# Designing a minibinder against a PadR family regulator

The target is a PadR family transcriptional regulator from Bacillota.

Target sequence: MPESHERMALTEAVFYILLTLKKPLHGYGIMQKVSEMSGDSVQLGSGTLYGAINTLLNKGWIKIHRQEGTSRKKKEYIITDEGLHIAHQELRRLQHLTTLGEDILGGKDND

Starting binder sequence: DDDDEEYLDFALDFLRQVHDEFERRRRRGLSDGVLARMAAAMRDAVAVVVEHGAADEFLSEVDDDDAREFFREAFEEFRRNN

In silico complex, binder last:
């Protein structure tokens, strides 16, 4: 497919962020969930997170879900349908890699 | 410009969310480990807020003495090191 010859891999941070946004979250919430999901192996600074959020908004993979009441200060973000499609593509890519890794490094040789 | 204002708004909102977490966890106890992780998580936002002169404005929004001291110490630490 034409899409497959572009940059197909997401950064680990981007993939985690998309996964956290299956439900609406604000910036600190995203950071907390990414740390939790990754077992603290991915630790986003707020500046890095800000840059990633803007990139994902520009790509149309996430959108602003709600600003609390009349305040612009409590933005929440949520994944879009396009973002979900991208996340599923990354999942399939990772599944292929784990299958390959098991074939070469682990499951067959350990028998 | 508009990017600077957006980054400051993001940083202030980030600190408000850390403050909300501080209040939630206070009922269950705030371990030194939790406090250290909060301080680390907000380090960039602290820098942005101090550099834009918004630290006093943020502190005025914090009613709880323990939370205010936590954020005040973070702002002062940044100033001492920069």
């Amino acid at each position: 497919m034409p899409e497959s010859h572009e940059r197909m891999a997401l950064t680990e941070a981007v993939f985690y962020i998309l996964l956290t946004l299956k439900k609406p979250l604000h910036g600190y919430g995203i950071m907390q969930k990414v740390s939790e999901m990754s077992g603290d192996s991915v630790q986003l600074g707020s500046g890095t997170l800000y840059g990633a959020i803007n990139t994902l908004l520009n790509k149309g993979w996430i959108k602003i879900h709600r600003q609390e009441g009349t305040s612009r200060k409590k933005k929440e973000y949520i994944i879009t349908d396009e973002g979900l499609h991208i996340a599923h593509q990354e999942l399939r890519r990772l599944q292929h890699l784990t299958t390959l890794g098991e074939d070469i490094l682990g499951g067959k040789d350990n028998d | 410009d508009d990017d600077d204002e957006e980054y400051l708004d993001f940083a202030l909102d980030f600190l408000r969310q850390v403050h909300d977490e501080f209040e939630r966890r206070r009922r269950r106890g705030l371990s030194d480990g939790v406090l250290a992780r909060m301080a680390a998580a907000m380090r960039d936002a602290v820098a942005v807020v101090v550099e834009h002169g918004a630290a006093d404005e943020f502190l005025s929004e914090v009613d709880d003495d323990d939370a205010r001291e936590f954020f005040r110490e973070a702002f002062e630490e940044f100033r001492r090191n920069n």

Every structure and outcome here is a computed prediction, not a measurement.

## Candidate 1

How does E21D/A41R affect the predicted favourability of binding? It stays about the same, so the starting design remains the template, the best design so far.

Binder Asp21 keeps the glutamate's contact with target Tyr28 and adds hydrogen bonds to that tyrosine and Gln32. On the binder's second helix, Ala41 only grazes the target, whereas Arg41 lies against target Met31 and hydrogen-bonds to Ser35. The added contacts bring no net gain.

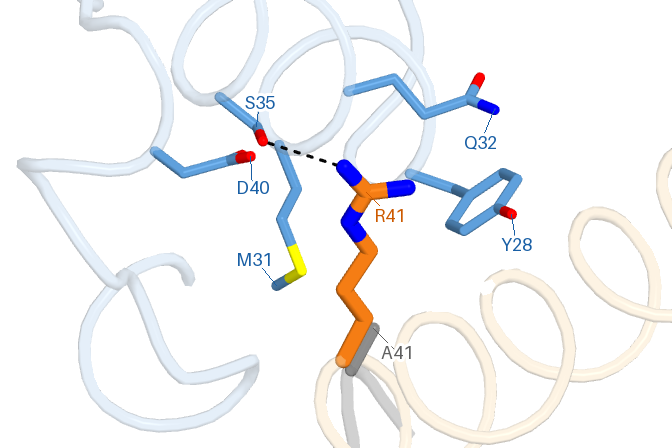
A41R near target Tyr28, Met31 and Ser35, with the old side chain gray, the new one orange and target residues blue. These views use one predicted model apiece and draw its polar contacts as dashes; the text goes by what most predictions agree on, which may be fewer bonds.

## Candidate 2

Is D44V/A45E predicted to be a poorer binder than the template? Yes, a far poorer one.

In the template, binder Asp44 hydrogen-bonds to the backbone of target Gly47, and the backbone of binder Ala45 bonds to target Ser46. The candidate cannot be placed reliably. Valine lacks a polar side chain and glutamate may crowd this close approach, but either substitution could be responsible.

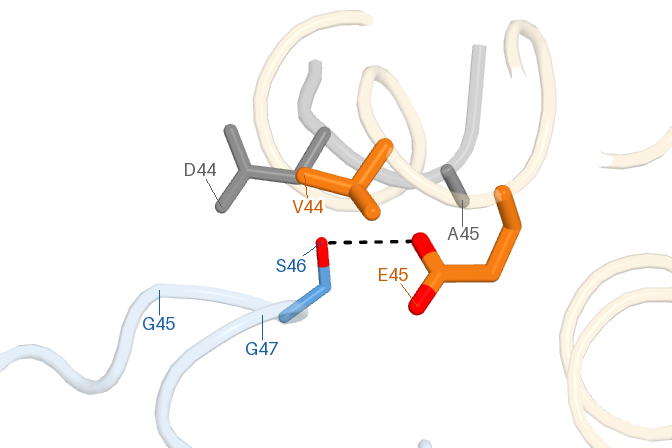
D44V/A45E beside target Gly45, Ser46 and Gly47.

## Candidate 3

Would swapping the template for Y7R/Q17G improve predicted binding? Yes, and both substitutions are carried forward.

On the binder's first helix, Arg7 keeps the tyrosine's contact with target Tyr50 but not Gly47. Gly17 gives up glutamine's hydrogen bonds to target His26 and the Tyr28 backbone. Elsewhere, binder Asp3 gains a hydrogen bond to target Tyr50, binder Asp13 and Arg16 settle against target Lys74, and Arg16 escapes the like charge of target Lys73. These indirect gains may outweigh the losses.

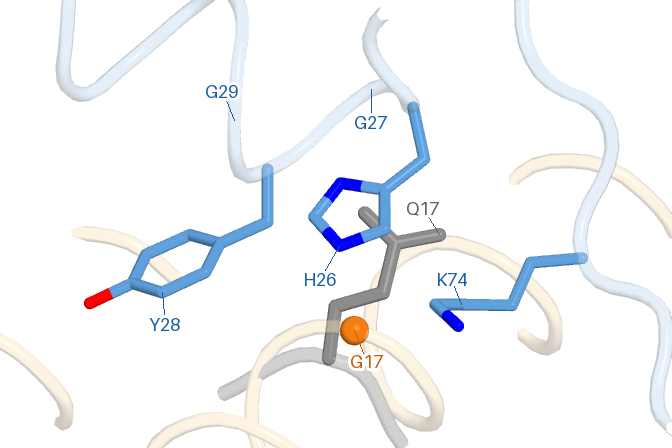
Q17G near target His26, Tyr28 and Lys74.

## Candidate 4

What happens to modelled binding with F10P? It gets weaker.

Binder Phe10 nestles against target Leu49, Tyr50 and Ile53, a hydrophobic patch on a helix. Proline reaches only Tyr50, which loses its contacts with binder Asp3 and Arg7. Proline probably covers too little of the patch and may also distort the binder's helix.

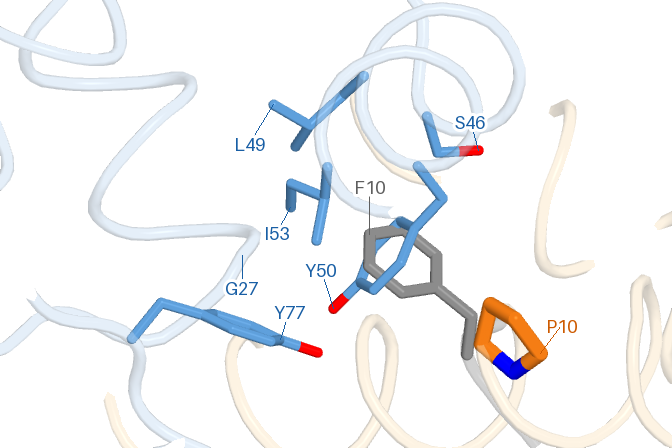
F10P facing target Leu49, Tyr50 and Ile53.

## Candidate 5

Does F10Y/F14Y represent an improvement in predicted binding? No, a regression.

Each binder ring gains a hydroxyl and loses a hydrophobic partner: target Leu49 for position 10, target Met31 for position 14. Binder Tyr14 still meets target Gly27, Tyr28 and Ser46. Polar tips may suit these greasy surroundings poorly, though the pair does not separate their effects.

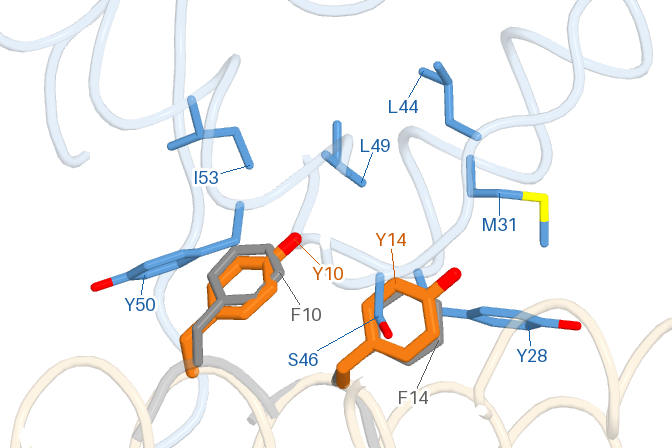
F10Y/F14Y among target Tyr28, Met31, Leu49 and Tyr50.

## Candidate 6

Is F10V predicted to strengthen or weaken binding? To weaken it greatly.

No dependable arrangement of the complex emerges, so the new contacts are unknown. Valine is hydrophobic, but probably too short to span target Leu49, Tyr50 and Ile53 as phenylalanine does.

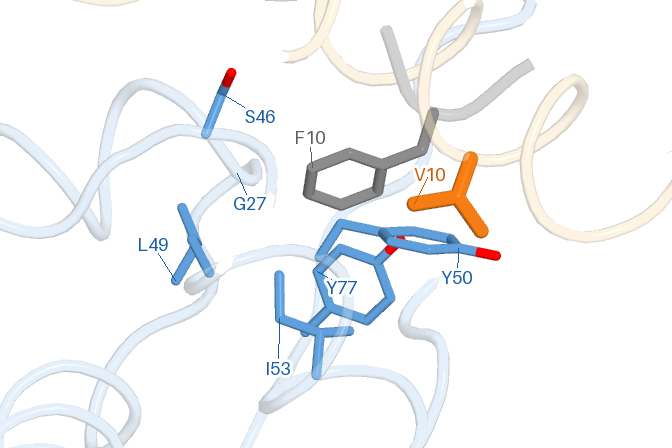
F10V with target Leu49, Tyr50 and Ile53.

## Candidate 7

How does G17I/V18W affect the computed favourability of binding? It drops steeply.

Binder Ile17 presses on target His26, Tyr28 and Lys74, which glycine only brushes, and binder Trp18 takes over valine's contact with Tyr28. Binder Arg16 loses target Lys74, while binder Arg37 gains a salt bridge to target Asp40. The contacts do not explain so large a drop, though crowding around Tyr28 is plausible.

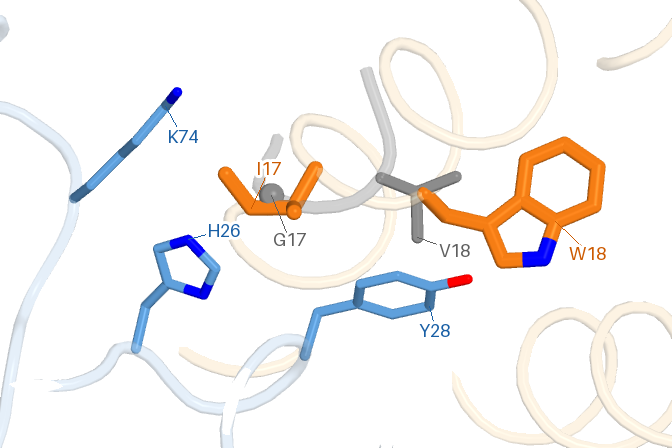
G17I/V18W beside target His26, Tyr28 and Lys74.

## Candidate 8

Is A45V expected to be a poorer binder than the template? No, a roughly equivalent one, and alanine stays.

The backbone hydrogen bond from binder position 45 to target Ser46 gives way to a glancing touch. That bond therefore seems dispensable.

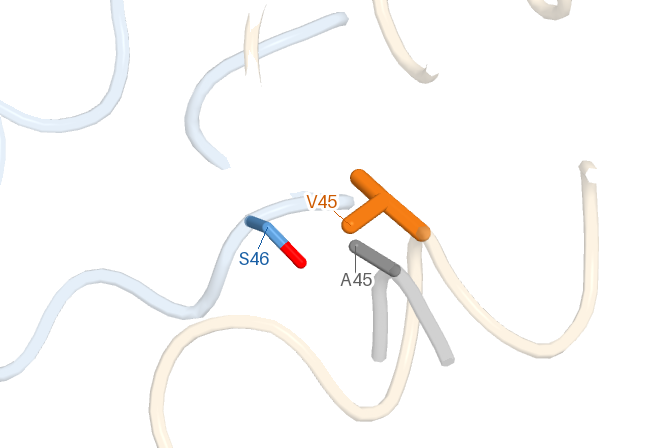
A45V next to target Ser46.

## Candidate 9

Would replacing the template with R7Q/F10L improve predicted binding? No, it would be a major setback.

Binder Gln7 has no steady partner, whereas arginine rests on target Tyr50. Binder Leu10 keeps Tyr50 but trades target Leu49 and Ile53 for Tyr77. The binder shifts, and its Asp13 and Arg16 leave target Lys74, suggesting that the grip around Tyr50 helps position the whole helix.

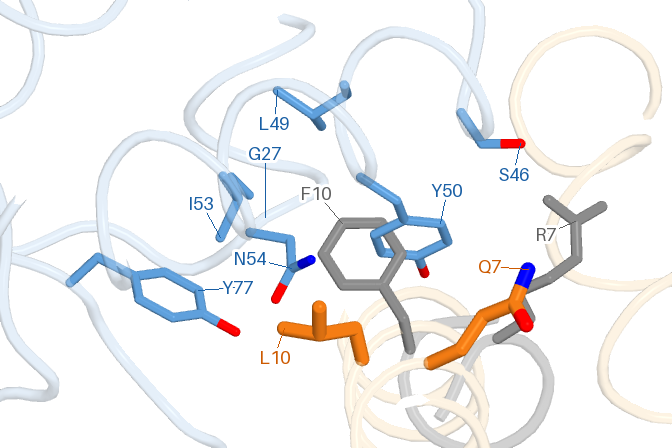
R7Q/F10L near target Leu49, Tyr50, Ile53 and Tyr77.

## Candidate 10

What happens to predicted binding if we go with F10R/F14L? It weakens.

Binder Arg10 retains only Tyr50 of the target's hydrophobic patch, a likely mismatch for a charged group. Binder Leu14 keeps target Tyr28 and Met31 and gains Tyr50, but loses Gly27 and Ser46. Binder Arg16 also returns near the like charge of target Lys73, so several causes are possible.

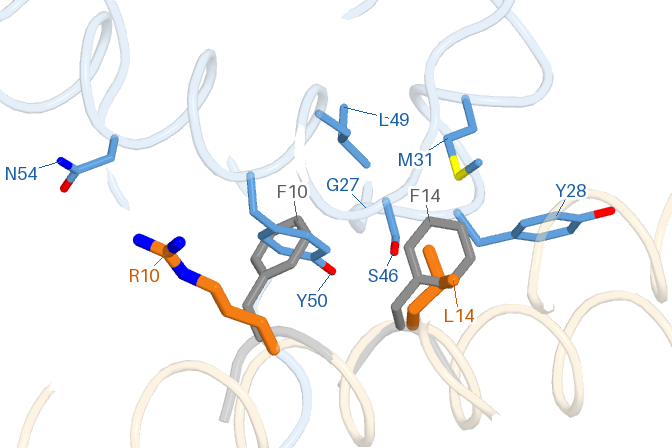
F10R/F14L among target Tyr28, Met31, Leu49 and Tyr50.

## Candidate 11

Does F10Y alone improve modelled binding? No, it is a step backward.

Binder Tyr10 holds target Tyr50 and Ile53 but again loses Leu49, and binder Asp3 loses its hydrogen bond to Tyr50. This hydroxyl is costly even without F14Y, perhaps because it changes how the ring seats.

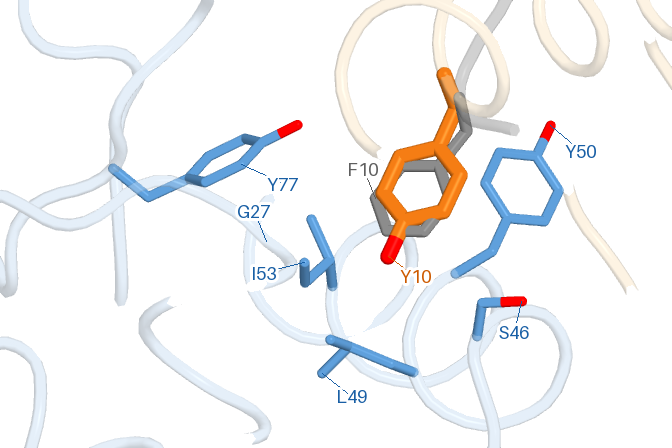
F10Y facing target Leu49, Tyr50 and Ile53.

## Candidate 12

Is D20E predicted to strengthen or weaken binding? Neither, so the template keeps aspartate.

Binder Asp20 forms salt bridges with target Arg72 and Lys74, while the longer glutamate pairs only with Lys74. An acid near that loop lysine may be sufficient.

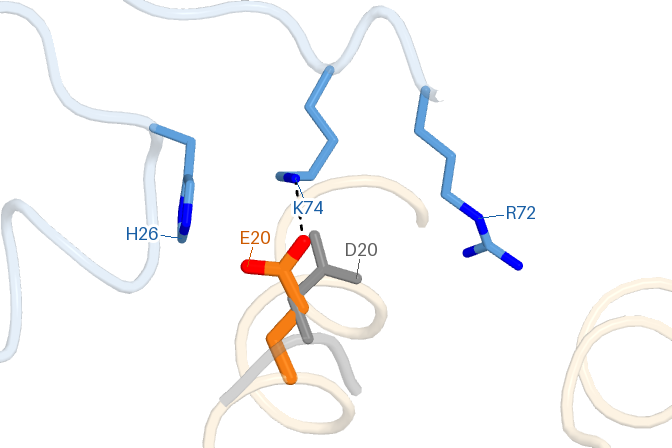
D20E near target His26, Arg72 and Lys74.

## Candidate 13

How does D3L/D13Y affect the expected favourability of binding? It goes down.

Binder Leu3 cannot make aspartate's hydrogen bond to target Tyr50 and only skims it. Binder Tyr13 extends its contact from target Lys74 to Lys73 and Lys75, while binder Arg16 loses Lys74. The missing bond, or the removal of an acid beside these lysines, may outweigh the broader contact.

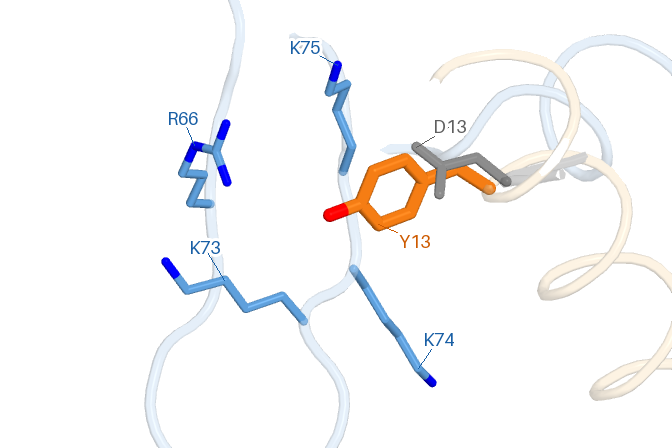
D13Y beside target Lys73, Lys74 and Lys75.

## Candidate 14

Is E6Q/F10L modelled as a poorer binder than the template? Yes, by a wide margin.

Binder position 6 exchanges contact with target Tyr50 for a hydrogen bond to Asn54. Binder Leu10 touches Tyr50 and bonds to it through the backbone, but loses target Leu49 and Ile53. Binder Asp3 and Arg7 also let go of Tyr50. Leucine is the common suspect with candidate 9, although neither isolates it.

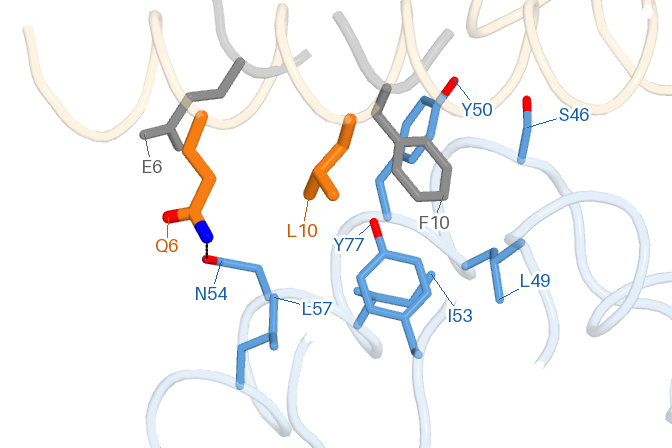
E6Q/F10L near target Leu49, Tyr50, Ile53 and Asn54.

## Candidate 15

Would swapping the template for D3E/E6M improve predicted binding? Yes, and this becomes the new template.

Binder Glu3 preserves the hydrogen bond to target Tyr50, and binder Met6 lies on that ring as glutamate does in the previous template. Unchanged partners leave the gain unexplained, though nonpolar methionine plausibly suits an aromatic surface better.

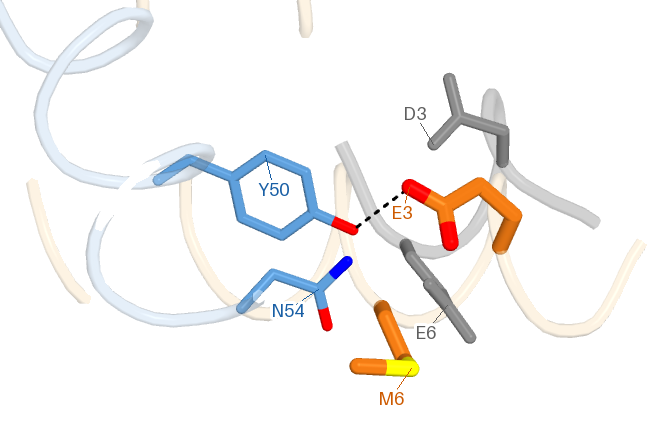
D3E/E6M beside target Tyr50 and Asn54.

## Candidate 16

What happens to computed binding with E21D alone? It improves, and Asp21 joins the template.

The shorter acid stays against target Tyr28 and adds hydrogen bonds to it and Gln32, probably because its carboxylate is better placed. Binder Met6 reaches target Asn54, and binder Ala41 trades contact with target Met31 for backbone hydrogen bonding to Ser46. Binder Glu3 loses its bond to target Tyr50. In candidate 1, A41R or the different template may have masked the benefit.

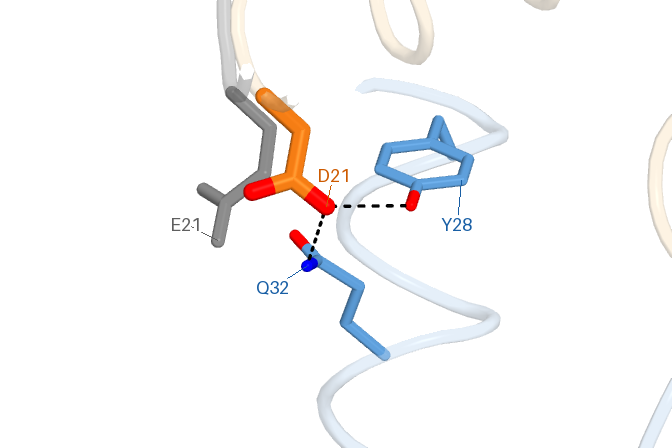
E21D with target Tyr28 and Gln32.

## Candidate 17

Does E3H/R7V represent an improvement in predicted binding? No, a regression, and the template stands.

Binder His3 rests on target Tyr50, which glutamate only grazes, and binder Val7 maintains arginine's contact with it. Binder Met6, however, loses target Asn54. That loss or valine's low helix propensity may contribute.

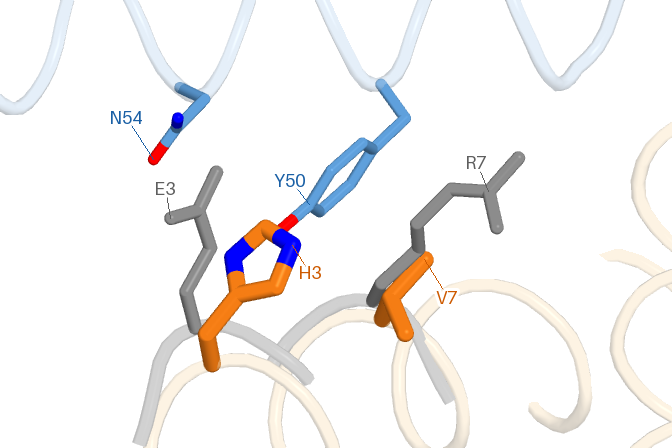
E3H/R7V near target Tyr50 and Asn54.

## Which design comes out best?

Candidate 16, carrying D3E/E6M/Y7R/Q17G/E21D, is predicted to bind far better than the start, with a confidently modelled interface.

Final sequence: DDEDEMRLDFALDFLRGVHDDFERRRRRGLSDGVLARMAAAMRDAVAVVVEHGAADEFLSEVDDDDAREFFREAFEEFRRNN

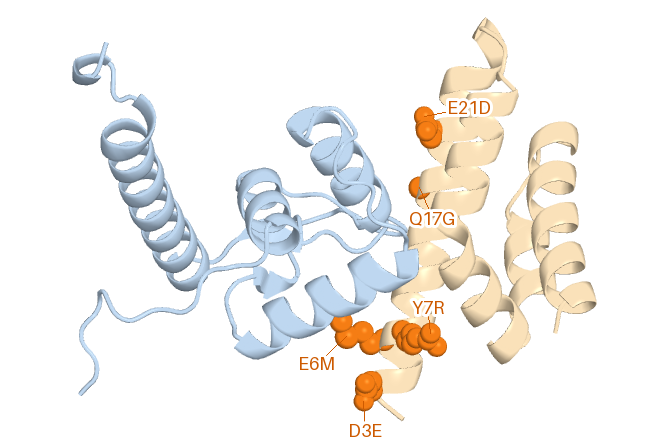
The final complex, with the target pale blue, the binder pale orange and side chains that differ from the start as orange spheres.

## What does this target want from a binder?

The predictions favour phenylalanine at binder position 10, covering target Leu49, Tyr50 and Ile53. Every candidate that replaces it fares worse. Binder Met6 and Arg7 add contact with Tyr50, although each arrives in a paired substitution.

Around target Tyr28, the favoured design has binder Phe14, a compact Val18 and a short acid, Asp21, that also bonds to target Gln32. Binder acids at 9, 13 and 20 meet the target's Lys74 and Lys75 loop, with either acid serving at 20. On the second helix, binder Ala41, Asp44 and Ala45 sit against target Ser46 and Gly47.

The predictions argue against replacing Phe10, enlarging binder positions 17 and 18 together, or combining D44V with A45E. They also caution that extra contacts alone do not make a better design.